The starting design was an antibody Fv that sat across a loop and the neighbouring strands of its target, a peptidase inhibitor I78 family protein from Sphingomonadaceae. All structures and binding effects here were inferred by computation, not observed.

Target sequence: MKSTAFTLVTASALLVACAPTTHETPTAPAAHDTTPAPHQCQPEAASKLVGHAAPDDAQVKQRTGASTIRRIAPGDMVTHDFRVERITLAIDPAGKVVQAPCG

Starting design: VH: QITLKESGPTLVKPTQTLTLTCTFSGFSLSDGETGVSWIRQPPGKALEWLASIYHKDLNHYNPSLKSRLTVTKDTSKNQVVLTMTNMDPVDTATYYCARARSDIADYWGQGTLVTVSS VL: DIQMTQSPSSLSTSVGDRVTITCRASQDISYELAWYQQKPGKAPKLLIYDGSKLHSGVASRFSGSGSGTDFTFTISSLQPEDVATYFCQQHFLYPLTFGQGTKLEIK

Numbering runs sequentially along each chain. Antibody residues are marked heavy or light, and unmarked residues belong to the target.

Heavy G32, heavy Y54, heavy L58 and heavy D103 gathered around H80 in the target loop, while heavy S102 lay against D81. Light F92, light L93 and light Y94, all in CDR-L3, covered R70, I72 and the stretch from M77 to T79. Light Y31, light E32 and light D50 converged on R83, and light S30 rested on T68.

Step 1 tested heavy Y54H, at a CDR-H2 tyrosine that lay against H80. Predicted binding was about the same, and the starting design remained the parent. The histidine still met H80, and heavy E33 picked up contacts with D81 and the F82 backbone. One flat ring apparently could stand in for another.

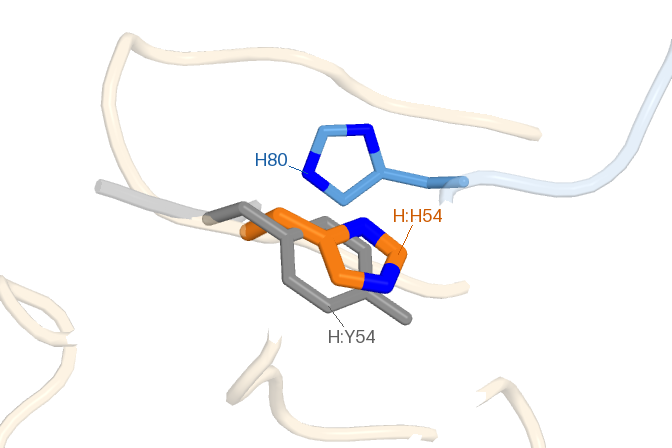
Heavy Y54H beside H80, with the old side chain in gray, the new one in orange and the target in blue. Dashes in these pictures mark polar contacts in a single prediction; a bond that most other predictions lack is treated as absent in the text.

Step 2 was light L93W, where the leucine had nestled among R70, I72 and V78. The variant was predicted to bind far more weakly and was dropped. It gave no reliable pose from which to read contacts, though the indole may have been too bulky for the space.

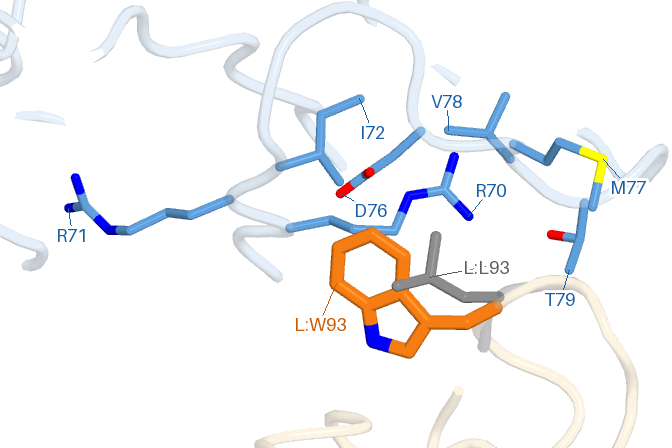
Light L93W laid onto the parent's pose, with R70 to I72 and D76 to T79.

In step 3, light H91Q replaced a CDR-L3 histidine that only grazed T79 and R83. Predicted binding hardly moved, so the parent stayed. Glutamine grazed the same residues, while heavy D103 gained a hydrogen bond to the D81 backbone and heavy S102 slipped off D81. Neither side chain seemed to contribute much here.

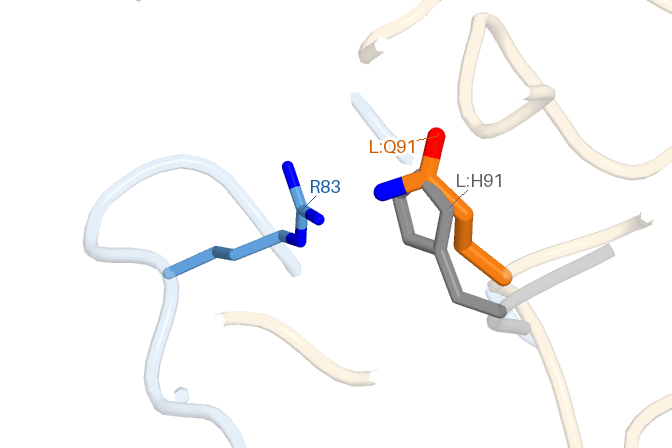
Light H91Q near R83.

Step 4 combined light S30I + light P95L. The CDR-L1 serine had rested on T68, and the CDR-L3 proline had no lasting target contact. The pair was predicted to bind more weakly and was set aside. The complex could not be placed with confidence. Crowding at T68 or a loosened CDR-L3 was plausible, but the two mutations could not be separated.

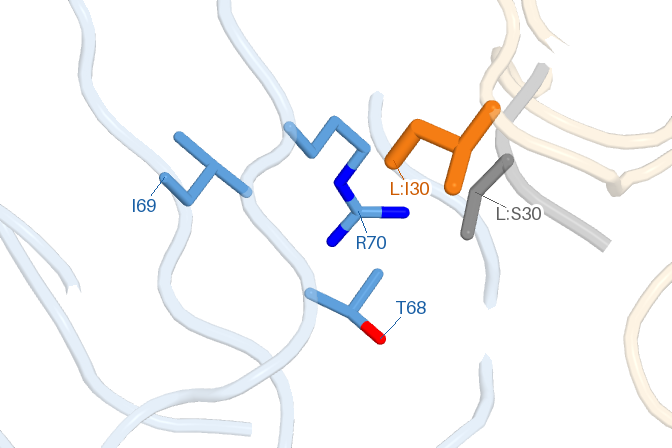
Light S30I with T68, I69 and R70.

Step 5 changed the same serine beside T68, this time through light S30T. This design was predicted to bind more tightly and became the parent. Threonine kept the T68 contact, light L93 reached D76, and light Y94 formed a backbone-to-backbone hydrogen bond with M77. Light F92 gained I72 but lost its hydrogen bond to R70. The added methyl group may have subtly reseated the light chain.

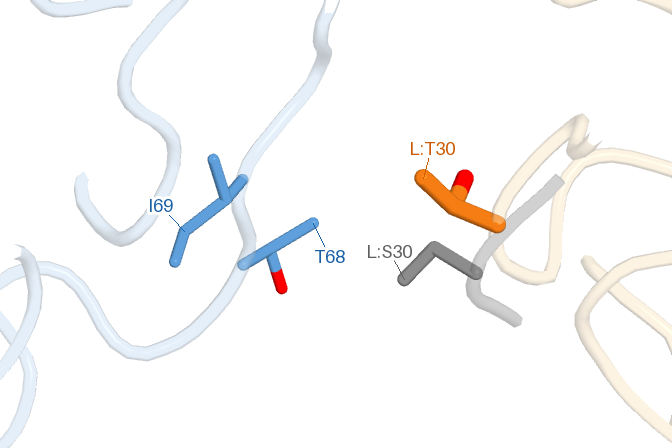
Light S30T with T68 and I69.

Step 6 made heavy K56D, reversing the charge of a CDR-H2 lysine with no steady partner on the target. Tighter binding was predicted, and the mutation was carried forward. The aspartate merely brushed H80, while light F92 regained its hydrogen bond to R70 and left I72. These contacts explained little, although an acid might suit this arginine-rich site better at long range.

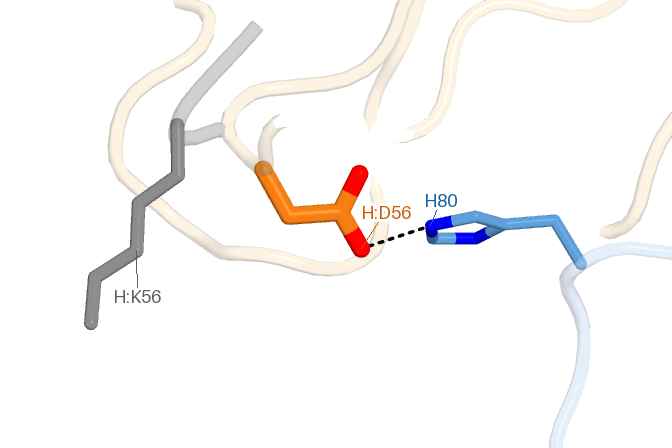
Heavy K56D near H80.

Step 7 introduced light F92W, at a phenylalanine that leaned on R70 and hydrogen-bonded to it through the backbone. The variant was predicted to bind far more weakly and was discarded. Tryptophan kept both interactions and spread onto T68, I69 and R86, but light Y31 lost T68 and light L93 traded D76 for R70. The larger ring probably gained its contacts by displacing its neighbours.

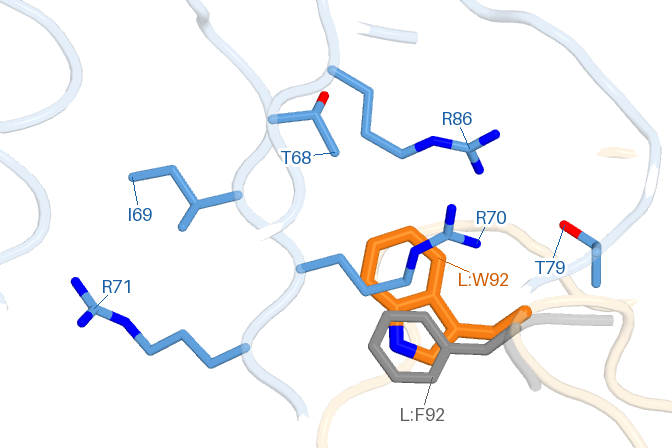
Light F92W among T68 to R71, T79 and R86.

Step 8 paired light Y31D + light E32A in CDR-L1. The tyrosine had touched T68 and hydrogen-bonded to R83 and E85, and the glutamate had formed salt bridges with R83 and R86 while lying near the like-charged D81. Binding was predicted to be weaker, and the parent was retained. The new aspartate paired with R83, the alanine held nothing steadily, and light F92 lost its hydrogen bond to R70. The new salt bridge seemed a poor substitute for the old network.

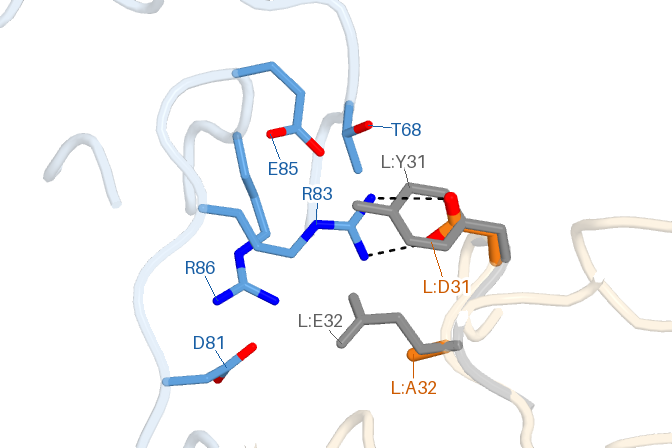
Light Y31D + light E32A with T68, D81, R83, E85 and R86.

In step 9, light F92D put an acid in place of the ring lying on R70. It was predicted to bind far more weakly and was not kept. Aspartate formed a salt bridge with R70 and backbone hydrogen bonds to R70 and T79, but light L93 came off I72. The charge pair probably could not repay the lost packing and the cost of stripping water from a carboxylate.

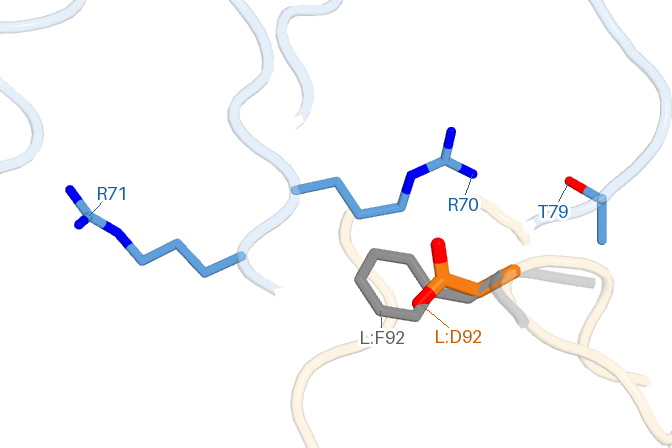
Light F92D with R70, R71 and T79.

Step 10 was light T30S + light Y94F. The threonine had rested on T68, and the tyrosine had lain along M77 to T79, hydrogen-bonding to the backbones of M77 and H80. Much weaker binding was predicted, so both mutations were dropped. The pose shifted, with serine hydrogen-bonding to T68 and phenylalanine keeping the tyrosine's packing but not its hydrogen bonds. The missing hydroxyl may have mattered, but the pair also undid step 5, so neither mutation could be blamed alone.

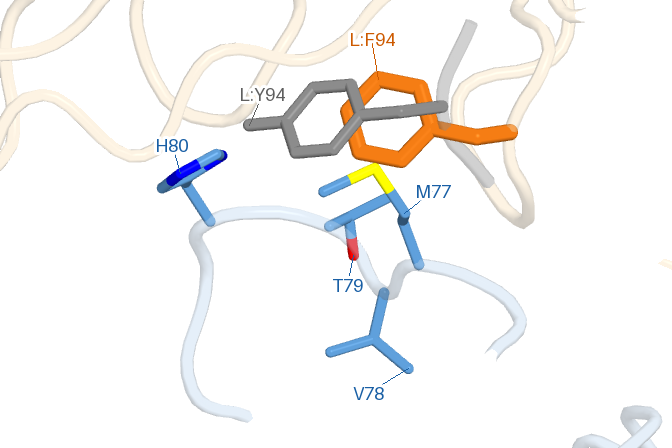
Light Y94F along M77, V78, T79 and H80.

Step 11 tried light Y31D alone, removing the tyrosine that linked T68, R83 and E85. This variant was predicted to bind far more weakly than the parent, which stayed. Aspartate again paired only with R83, and light F92 again lost its hydrogen bond to R70. The setback exceeded that of step 8, perhaps because keeping light E32 crowded acids together near D81 and E85.

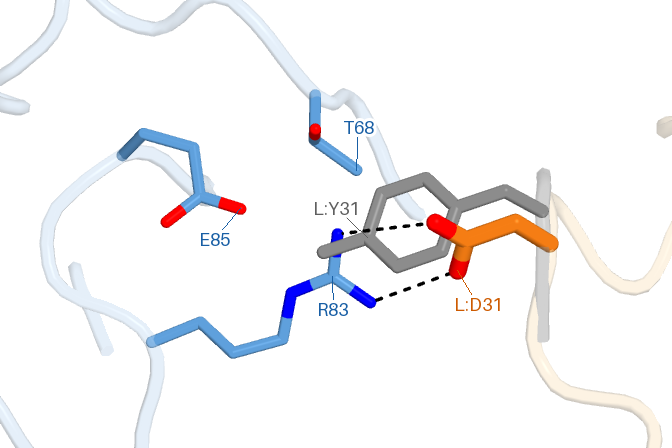
Light Y31D with T68, R83 and E85.

Step 12 joined heavy E33Y + heavy L58K, in CDR-H1 and CDR-H2, where neither old residue held a steady contact in the parent. The pair was predicted to bind more tightly, and both mutations passed into the new parent. The tyrosine lay across H80, D81 and F82, the lysine just skimmed H80, and heavy H60 settled against H80. Heavy D103 also no longer sat close to the like-charged D81. Fuller enclosure of the loop was a likely reason, though neither mutation was tested alone.

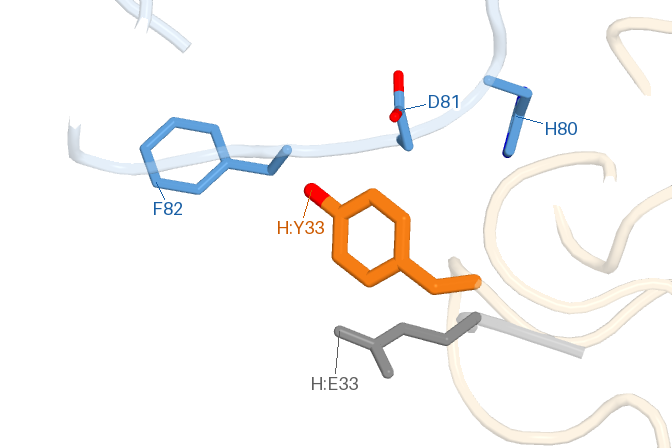
Heavy E33Y with H80, D81 and F82.

Step 13 repeated light Y31D on this parent, whose tyrosine still reached T68, R83 and E85. It was predicted to bind more weakly and was rejected. The aspartate took up a salt bridge with R83 as light E32 lost its own, suggesting that the acids competed. Heavy H60 also let go of H80.

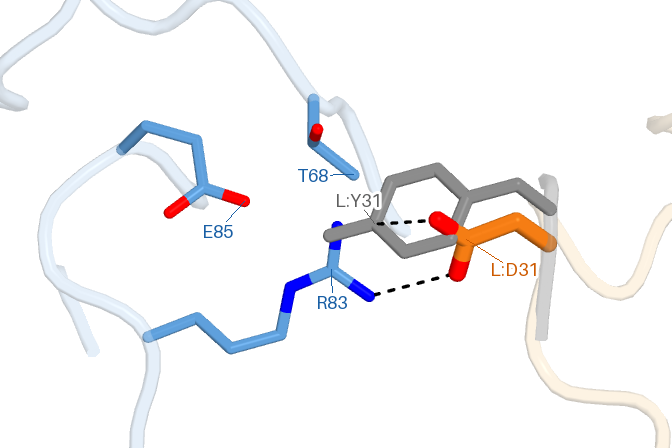
Light Y31D beside T68, R83 and E85.

Step 14 placed light F92P at the residue whose ring and backbone both engaged R70. Predicted binding was far weaker, and the mutation was abandoned. No trustworthy pose emerged. Proline removed the aromatic ring and restricted the backbone, which may have distorted CDR-L3.

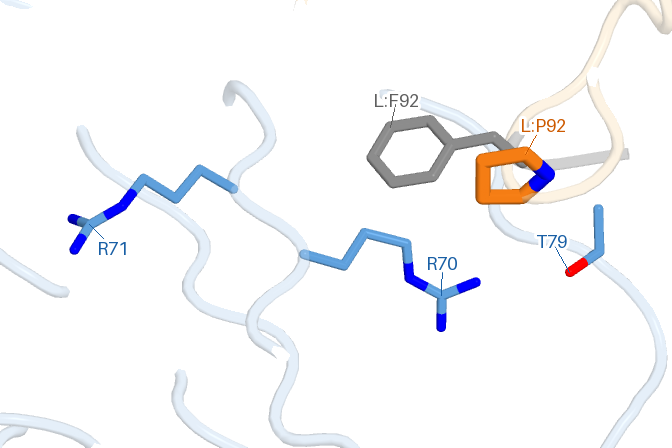
Light F92P with R70, R71 and T79.

In step 15, heavy Y54N swapped the ring against H80 for a small amide. The design was predicted to bind far more weakly and went no further. Asparagine still touched H80, but heavy H60 lost both its packing and its hydrogen bond there. Since histidine had been tolerated on the starting design, a ring at this position seemed to help organize the pocket around H80.

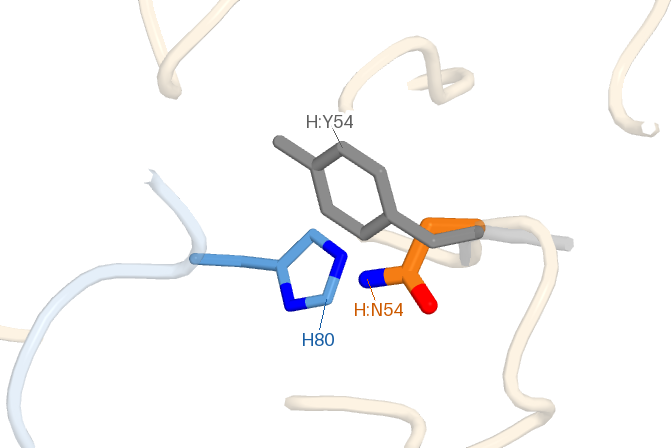
Heavy Y54N beside H80.

Step 16 made heavy D103E, lengthening a CDR-H3 acid that touched T79 and hydrogen-bonded to the H80 backbone. The variant was predicted to bind about as tightly as the parent, which was kept. Glutamate held on to T79 without the hydrogen bond, so that bond appeared to be dispensable.

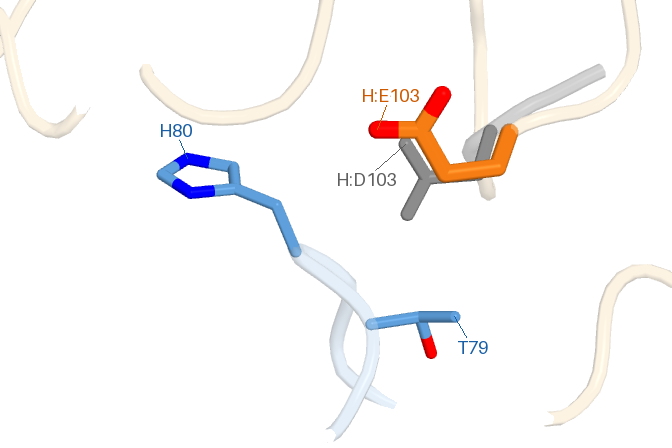
Heavy D103E with T79 and H80.

Step 17 was heavy D56K, restoring lysine where the aspartate had brushed H80. Binding was predicted to be far weaker, so the aspartate stayed. Lysine found no steady partner, heavy Y33 lost D81 and F82, and heavy H60 lost its hydrogen bond to H80. Together with step 6, this suggested that the acid helped indirectly. Repulsion from heavy K58 might have added to the cost of lysine here.

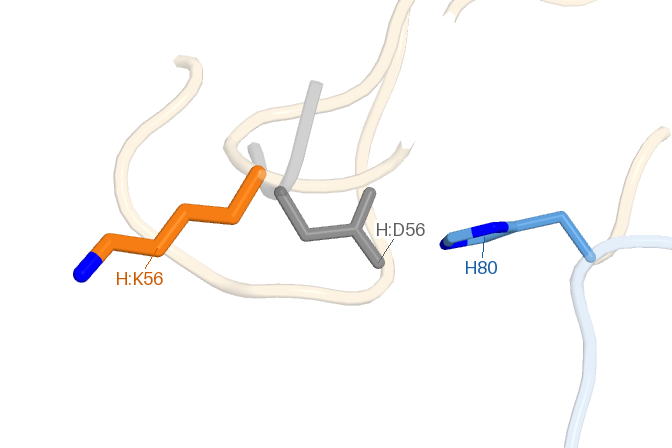
Heavy D56K near H80.

Step 18 tested heavy H60L, at a CDR-H2 histidine that pressed against H80 and hydrogen-bonded to it. The variant was predicted to bind more weakly and was left behind. Leucine made only a glancing contact with M77, presumably because it offered H80 neither a flat ring nor a polar partner.

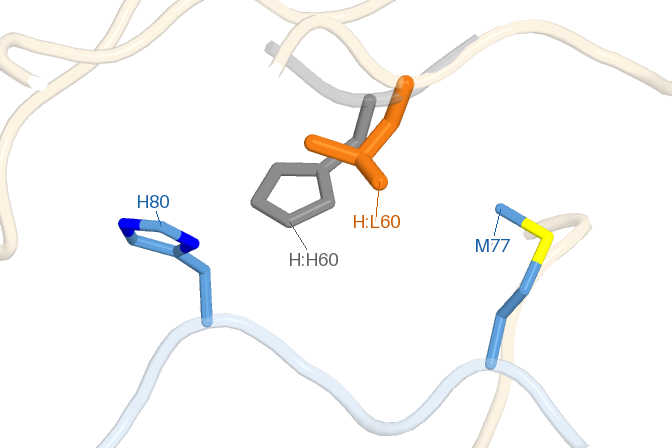
Heavy H60L with M77 and H80.

The best design overall came from step 12 and carried heavy E33Y + heavy K56D + heavy L58K + light S30T. It was predicted to bind far more tightly than the start, with moderate confidence in the modelled interface.

Final design: VH: QITLKESGPTLVKPTQTLTLTCTFSGFSLSDGYTGVSWIRQPPGKALEWLASIYHDDKNHYNPSLKSRLTVTKDTSKNQVVLTMTNMDPVDTATYYCARARSDIADYWGQGTLVTVSS VL: DIQMTQSPSSLSTSVGDRVTITCRASQDITYELAWYQQKPGKAPKLLIYDGSKLHSGVASRFSGSGSGTDFTFTISSLQPEDVATYFCQQHFLYPLTFGQGTKLEIK

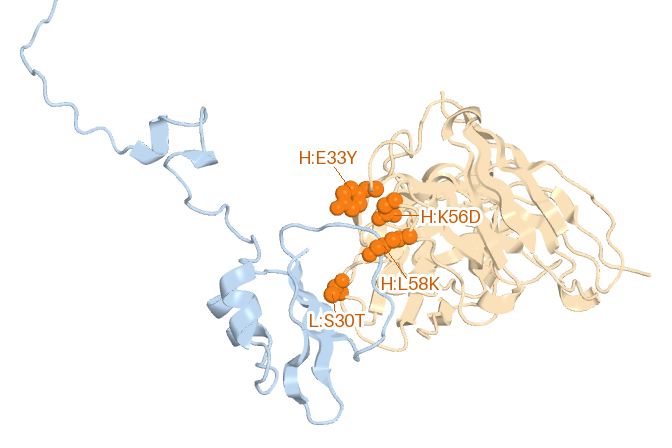
The whole final complex, with the target in pale blue, the antibody in pale orange and the side chains that differ from the start as orange spheres.

The predictions favored a binder that enclosed H80 with rings and hydrogen bonds, using an aromatic side chain at heavy 54, histidine at heavy 60 and the backbone of heavy G32. Tyrosine at heavy 33, introduced alongside lysine at heavy 58, extended that cover to D81 and F82. Heavy 56 did better as aspartate than as lysine despite its faint contact, while heavy 103 accepted either acid.

On the light chain, the predictions favored threonine at 30 against T68 and tyrosine at 31 spanning R83 and E85, with light E32 and light D50 supplying salt bridges to R83. They also favored keeping light F92 on R70, light L93 on I72 and V78, and light Y94 along M77 to H80. They argued against tryptophan at light 92 or 93, proline at light 92, and trading the ring at light 31 or 92 for aspartate, even when that created a salt bridge to a target arginine.